Editing a minibinder against a DUF1844 domain-containing protein

The target is a DUF1844 domain-containing protein from Planctomycetia bacterium.

Target sequence: MPLESKFTEQQLFDQLISSLVHTTWVSLGKIKNPITDKIEKDLHMASVNIDMVDMLYKRMDGNLSESEDKYLSQILSELKSNYINDKSQTSDFHSDDSSESEENNFKSDNNSKNKSEKQKSTSKTKNKI

Starting binder sequence: MSERLKKDLKNIARINIAFNEKGLKELEEEQKGAGGEEAEEIEAYKEIKRLLIDMFKNQIKALDAQ

Structure prediction before any mutation:
Amino acid sequence: MPLESKFTEQQLFDQLISSLVHTTWVSLGKIKNPITDKIEKDLHMASVNIDMVDMLYKRMDGNLSESEDKYLSQILSELKSNYINDKSQTSDFHSDDSSESEENNFKSDNNSKNKSEKQKSTSKTKNKI
Amino acid sequence: MSERLKKDLKNIARINIAFNEKGLKELEEEQKGAGGEEAEEIEAYKEIKRLLIDMFKNQIKALDAQ
């Protein structure tokens, strides 16, 4: 139970998780970076953020509602699938041996992928497929 | 911790700060048209967003101190 009754656990879950998922979509270049106002792809940052969401999901095992569990499992599958697809289609295969993709990346703060991502403080994130 | 990882973690925190700051502005506009219990519920969400912003700011400070 929360220490302060003015917040429900669902409100806290929704706000924390939506923030982390949003950051992952930004890193995958699927929505604008809210700082630069540009579509940019940074797959290394995306992988770090996906790993964080995945770790939280595993650590919350047994303490999620059915709808929370379904949402997290589905969004993690979607995020990982997008990561794998993007990695296989880009020239990021140079990152280990050549590192030229790092220099050409310039922090990759620009690209044209703009999804209408809205902050949903009470949205039913379980239905995001 | 590598400098690349620190950079990634700080950028993640900054994006989350910006996301929640934008959400605060949207809720402030929505609150202008709200009354009673709806206005109180919006204020609760705004407070949670302020707490998340502070958490990510503190994470940046901690990463900078490493």

All structures and effects described here come from computational predictions of the interface, not from measurements.

The first design combines A18Y and N20Y, which together are a predicted loss for binding. Both put bulky aromatic rings on the binder's first helix. The model cannot place the binder reliably on the target with or without them, so no contacts explain the loss. The starting sequence remains the current lead.

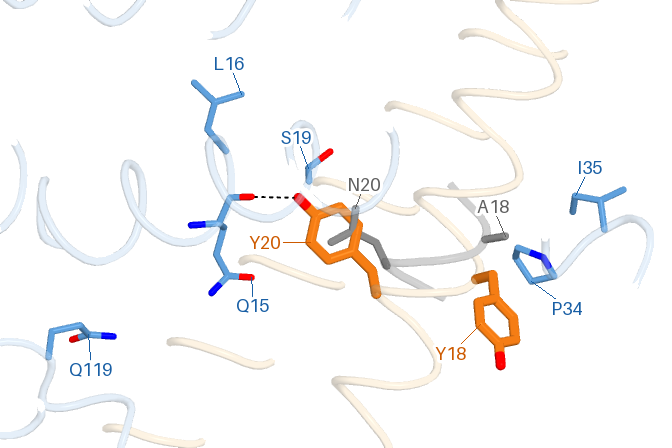
A18Y and N20Y near target Gln15, Ser19, Pro34 and Ile35, with old side chains gray, new ones orange and target residues blue. These views use one predicted model apiece and draw its polar contacts as dashes; the description keeps to bonds found in a majority of the models.

The edit N16T seems to help predicted binding. The binder now takes up a defined position, with its Thr16, on the first helix, hydrogen bonding to target Thr23. Threonine is shorter than asparagine and branches close to the backbone, which may hold its hydroxyl at a suitable distance from that partner. This design becomes the current lead.

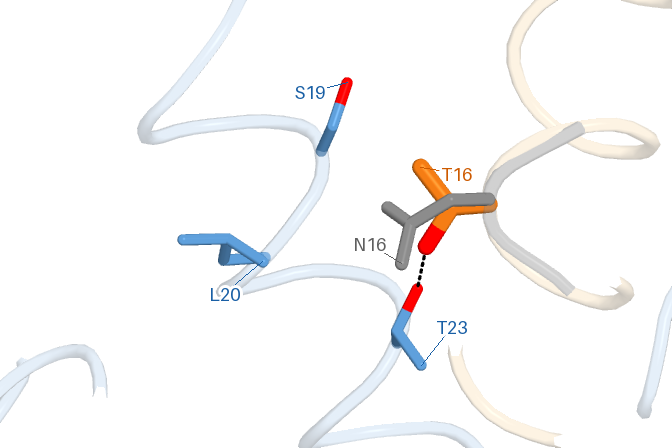
N16T with target Ser19, Leu20 and Thr23.

Following L5K and F19Y, both on the first helix, predicted binding is enhanced. Binder Leu5 rests against target Val48, whereas Lys5 has no lasting partner. Binder Tyr19 keeps the phenylalanine's packing against target Ser19 and His22 while adding a hydroxyl. Elsewhere, binder Thr16 settles against target Ser19, and binder Leu52 against target Leu16. Neither edit can be credited alone, and both pass into the current lead.

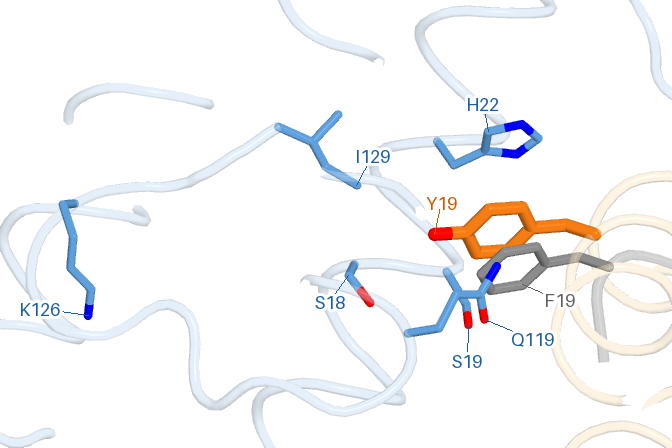
F19Y with target Ser18, Ser19 and His22.

A18I is a large predicted loss for binding. In the current lead, Ala18 on the first helix lies against Pro34 and Ile35 in a target loop. With isoleucine there, the model finds no dependable arrangement of the complex. The patch is hydrophobic, but it probably has room for little more than a methyl group.

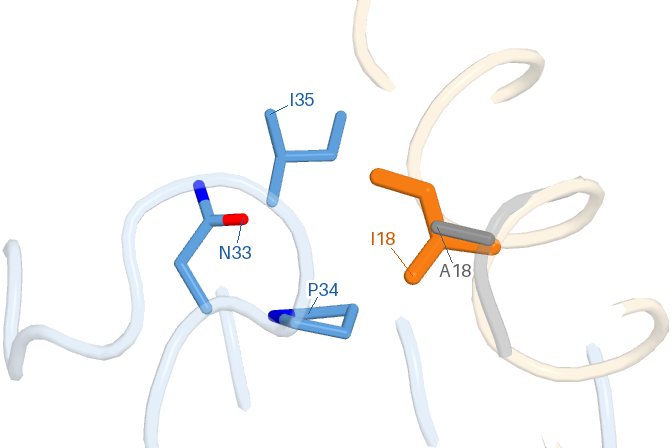
A18I laid onto the current lead's pose, beside target Asn33, Pro34 and Ile35.

Y45W seems not to matter for predicted binding. Tyr45, on the binder's second helix, lies against target Gln11 and Gln15, and tryptophan retains only the Gln15 contact. Binder Phe56 gains packing with target Leu16 and Leu20, while binder Ala44 parts from target Phe7. These shifts may offset each other, and the current lead keeps Tyr45.

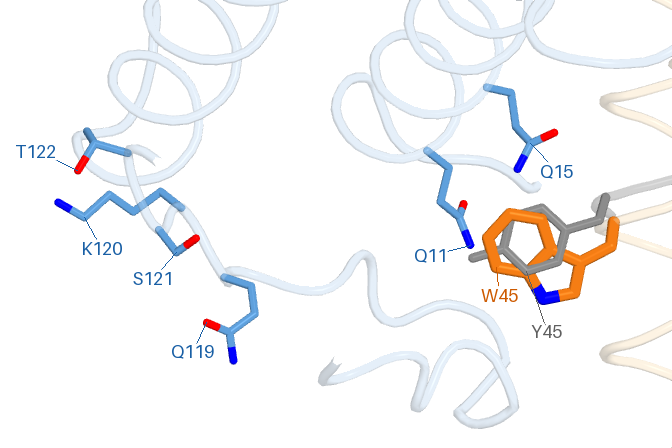
Y45W with target Gln11 and Gln15.

With I12T, modelled binding is sharply reduced. Ile12 on the binder's first helix nestles among target Thr23, Met45, Val48 and Asn49. Threonine adds a hydrogen bond to Asn49 but gives up Met45 and Val48, and the salt bridge from binder Arg4 to target Asp42 also disappears. A new polar bond is apparently a poor trade for this hydrophobic packing.

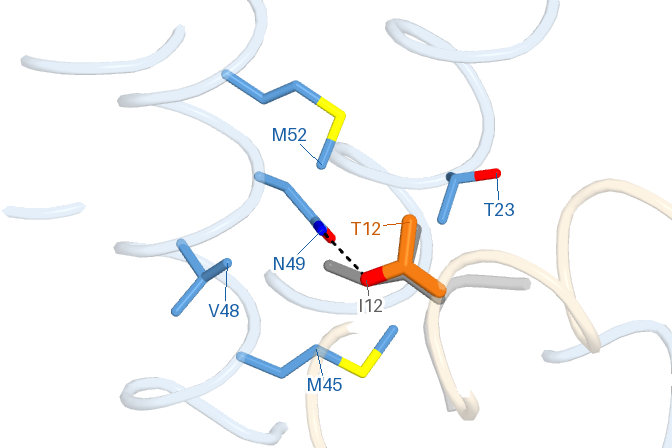
I12T among target Thr23, Met45, Val48, Asn49 and Met52.

The pair L9W and Y19K is a heavy loss for predicted binding. On the first helix of the current lead, Leu9 touches target Val48 and Tyr19 covers target Ser19 and His22. The edited binder has no reliable placement. Tryptophan may crowd its site, or flexible lysine may be a poor substitute for a flat ring, but this design cannot separate the two.

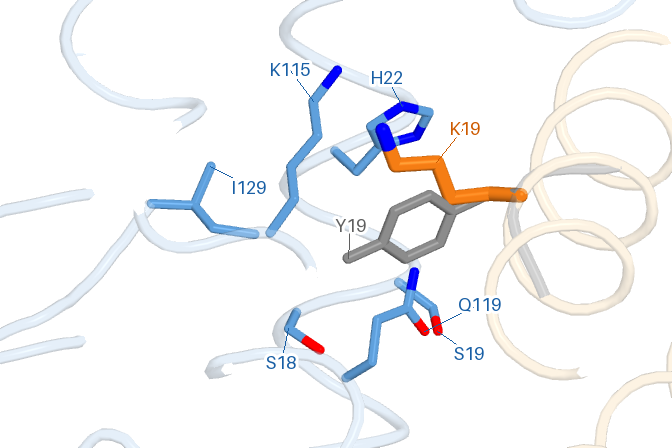
Y19K overlaid on the current lead's pose, near target Ser18, Ser19 and His22.

F56M seems to hurt modelled binding badly. Phe56 on the binder's second helix only grazes target Leu20, yet with methionine the model loses confidence in the complex. So light a contact does not explain the result. The rigid ring may also support the binder's own helix packing.

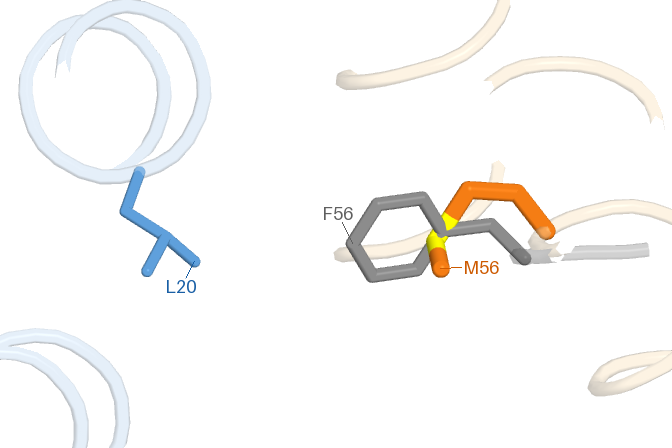
F56M beside target Leu20.

Following Y45G, predicted binding is essentially unaltered. The ring's packing against target Gln11 and Gln15 gives way to a backbone hydrogen bond with Gln15. Binder Lys49 now leans on that same glutamine, while binder Arg4 loses its salt bridge. Since both glycine and tryptophan are tolerated, the tyrosine side chain looks dispensable. The edit is not carried forward.

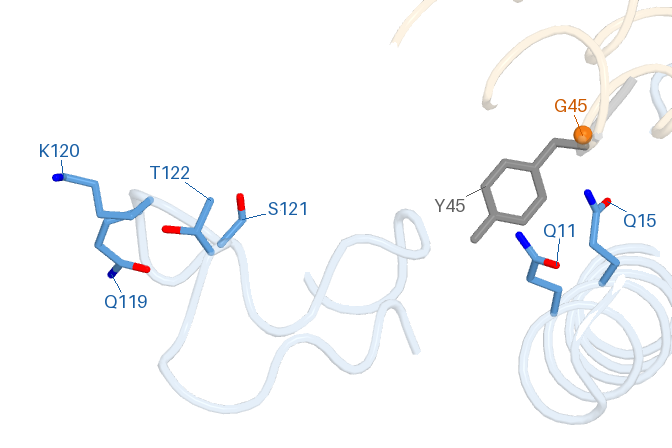
Y45G with target Gln11 and Gln15.

Together, A18E and Y45F are a large predicted loss for binding. The complex becomes too uncertain to read new contacts from. Because binder position 45 tolerates very different residues, suspicion falls on Glu18, which would bring bulk and charge to target Pro34 and Ile35. That fits the A18I result, although neither edit is tested alone.

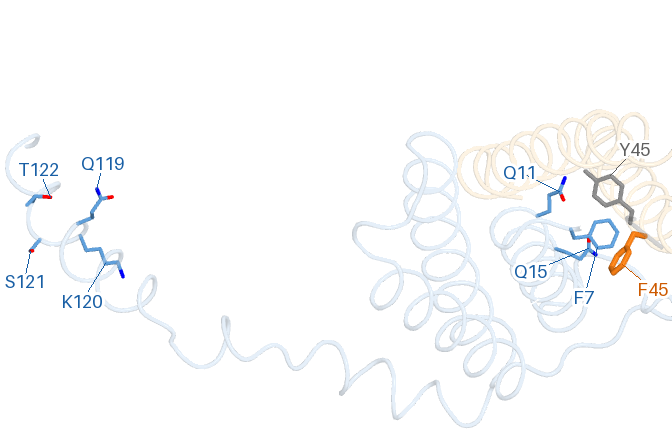
Y45F with target Phe7, Gln11 and Gln15.

K49S appears to hurt predicted binding severely. At this second-helix position, lysine and serine both hydrogen bond to target Gln15, but the surroundings change. Binder Asn20, Glu41 and Tyr45 gain hydrogen bonds to target Gln15, Gln11 and Asp14, respectively. Meanwhile, binder Thr16 loses its packing with target Ser19, binder Tyr45 its packing with target Gln15, and binder Arg4 its salt bridge. The short serine may reach its partner only at the expense of the wider fit.

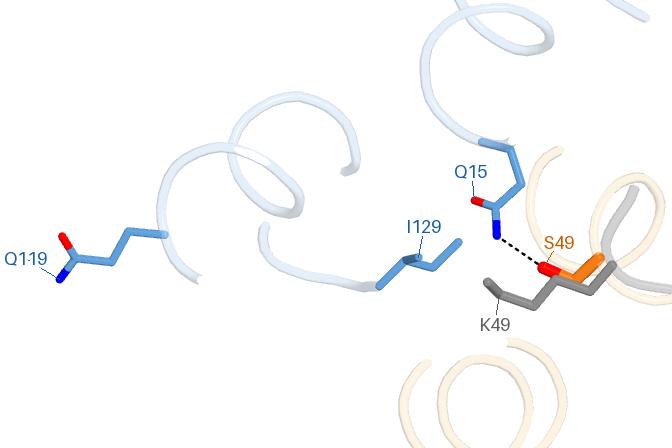
K49S near target Gln15.

After D8V, computed binding is greatly reduced. Asp8 on the binder's first helix sits near the like charge of target Asp42, so a neutral residue might look attractive. Valine preserves the packing against target Met45 and Val48, but binder Arg4 loses both target Asp42 and His44. One possibility is that the aspartate helps orient this arginine, a helical turn away.

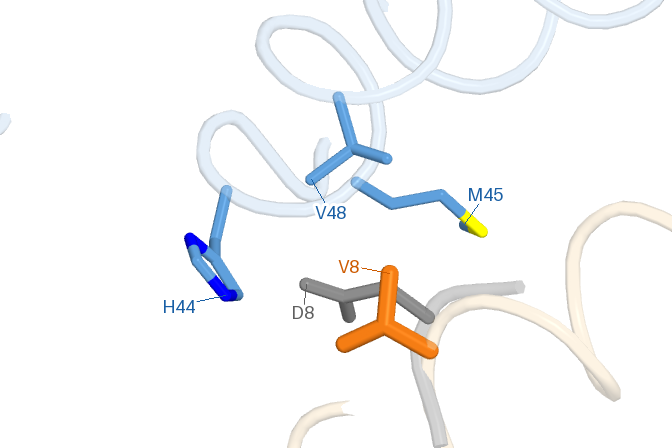
D8V with target His44, Met45 and Val48.

I15S is a major loss for predicted binding. Ile15 on the binder's first helix spans target Thr23, Val26 and Met45 in the helices and Asn33 and Pro34 in the loop. With serine, no convincing complex emerges. A small polar side chain probably leaves this largely hydrophobic hollow unfilled.

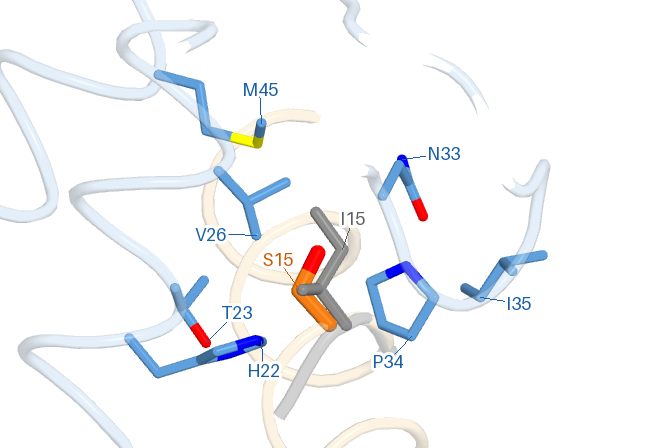
I15S laid onto the current lead's pose, among target Thr23, Val26, Asn33, Pro34 and Met45.

N20D seems to hurt computed binding. From the binder's first helix, both asparagine and aspartate hydrogen bond to target Ser19, so the contacts do not account for the difference. A charged group costs more to withdraw from water, which may favor the neutral amide here.

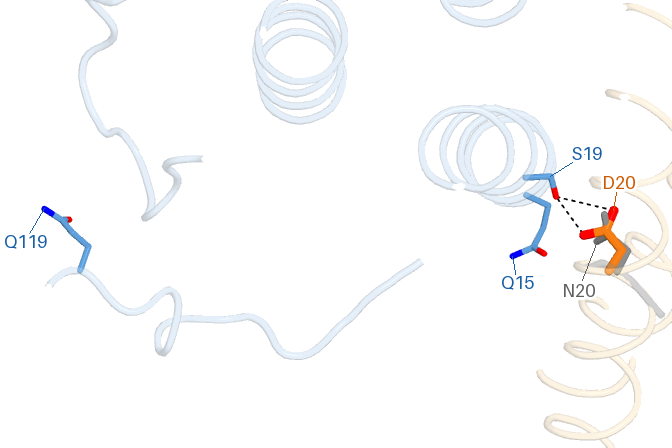
N20D with target Gln15 and Ser19.

Following L9F and E30D, both on the first helix, predicted binding is much reduced. In the current lead, Leu9 meets target Val48 and Glu30 has no consistent target partner. After the edits, the binder's position is uncertain. As with L9W, an aromatic ring may be too bulky, but both designs carry a second edit, and aspartate could itself weaken the helix.

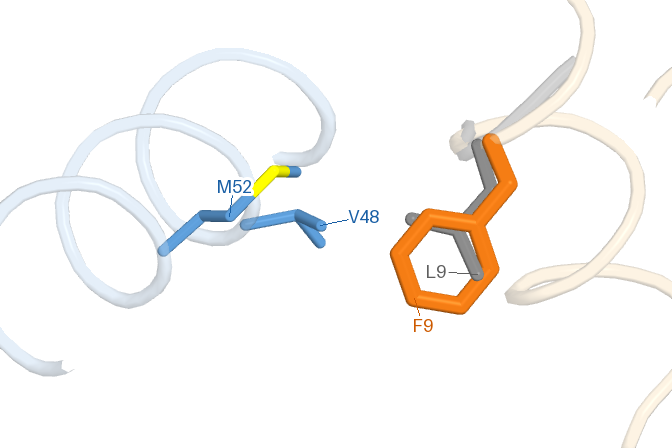
L9F with target Val48 and Met52.

R4Y is a predicted loss for binding. Near the start of the binder's first helix, Arg4 pairs with target Asp42 and lies against target His44. Tyrosine instead touches target Val48 and hydrogen bonds to target Asp51. These new contacts apparently fall short of what a long, positively charged side chain provides.

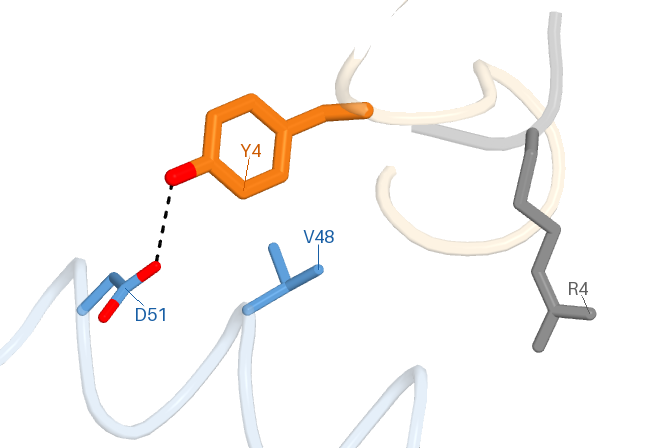
R4Y near target Val48 and Asp51, with the earlier binder laid onto the new pose.

N58E seems to help predicted binding greatly. Neither residue at this second-helix position keeps in contact with the target, and the only contact change noted is that binder Leu51 leaves target Phe7. The contacts therefore do not explain the gain. Glutamate favors helices more than asparagine does, so it may steady the binder's fold. This design becomes the current lead.

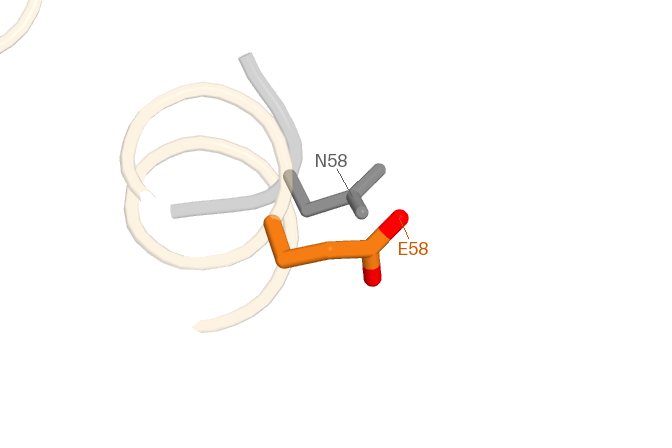
N58E, with no target residue near enough to be drawn.

With E47M, expected binding is about the same. Glu47 on the binder's second helix rests on target Phe7, and methionine keeps that contact while also reaching target Lys6. Elsewhere, binder Lys22 slips away from target Pro34. The charge at binder position 47 seems unimportant, and the current lead retains glutamate.

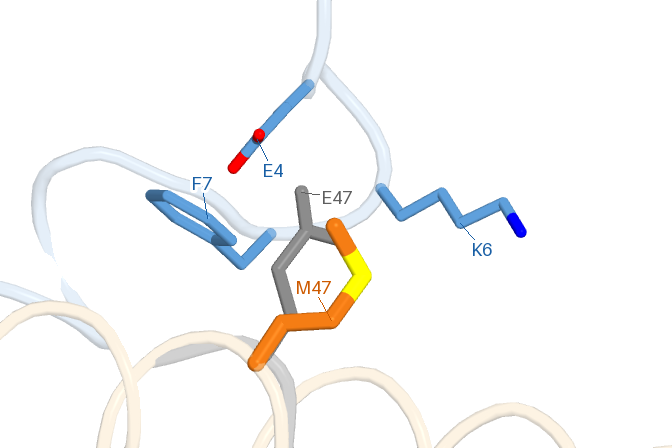
E47M with target Glu4, Lys6 and Phe7.

K22W is a loss for modelled binding. Lys22 on the binder's first helix lies along target Pro34, whereas tryptophan finds no stable partner, and binder Ala44 also loses target Phe7. Each of those contacts disappears in another design without a clear cost, so their combined loss or the bulk of the ring may be responsible.

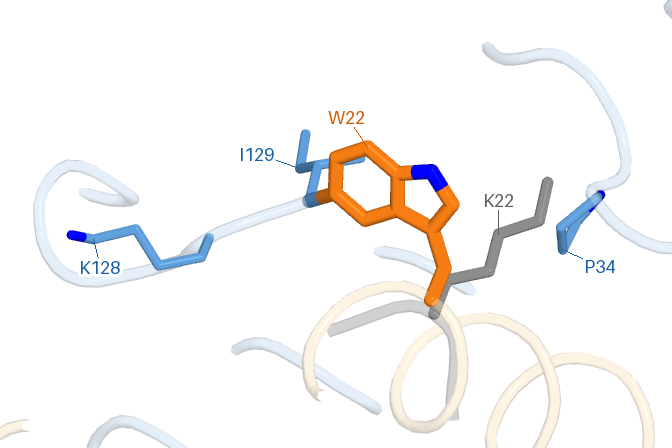
K22W near target Pro34.

The best design overall carries L5K, N16T, F19Y and N58E. It has a confidently modelled interface and is predicted to bind far better than the starting sequence.

Final binder sequence: MSERKKKDLKNIARITIAYNEKGLKELEEEQKGAGGEEAEEIEAYKEIKRLLIDMFKEQIKALDAQ

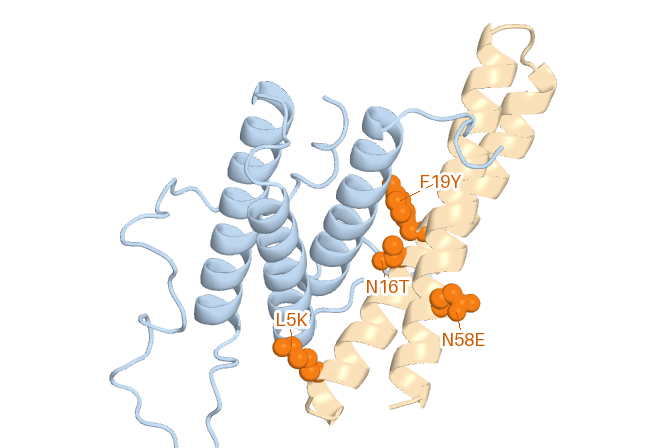
The whole final complex, with the target pale blue, the binder pale orange and side chains that differ from the start as orange spheres.

For this target, the predictions favor a first helix with branched hydrophobic side chains at the center of the interface. Binder Ile12 fills the space by target Met45 and Val48, and binder Ile15 the space by target Val26 and Pro34. Around them, the favored binder residues are a small Ala18 against the target loop, Thr16 bonding to target Thr23, and a neutral Asn20 bonding to target Ser19. Binder Arg4, with Asp8 nearby, suits target Asp42 and His44, and binder Lys22 is preferred to tryptophan. Leu9 and an aromatic residue at binder position 19 also look worth keeping, though that evidence comes from paired edits.

On the binder's second helix, Ile48 and Leu52 cover the target surface from Phe7 to Leu16, although no edit tests them. The predictions favor a long Lys49 reaching target Gln15, a Phe56 ring near target Leu20, and Glu58 away from the interface, while binder positions 45 and 47 allow some variety. They disfavor small polar residues at binder positions 12 and 15, extra bulk at 18 and a negative charge at 20, along with edits that gain hydrogen bonds at the cost of central hydrophobic packing.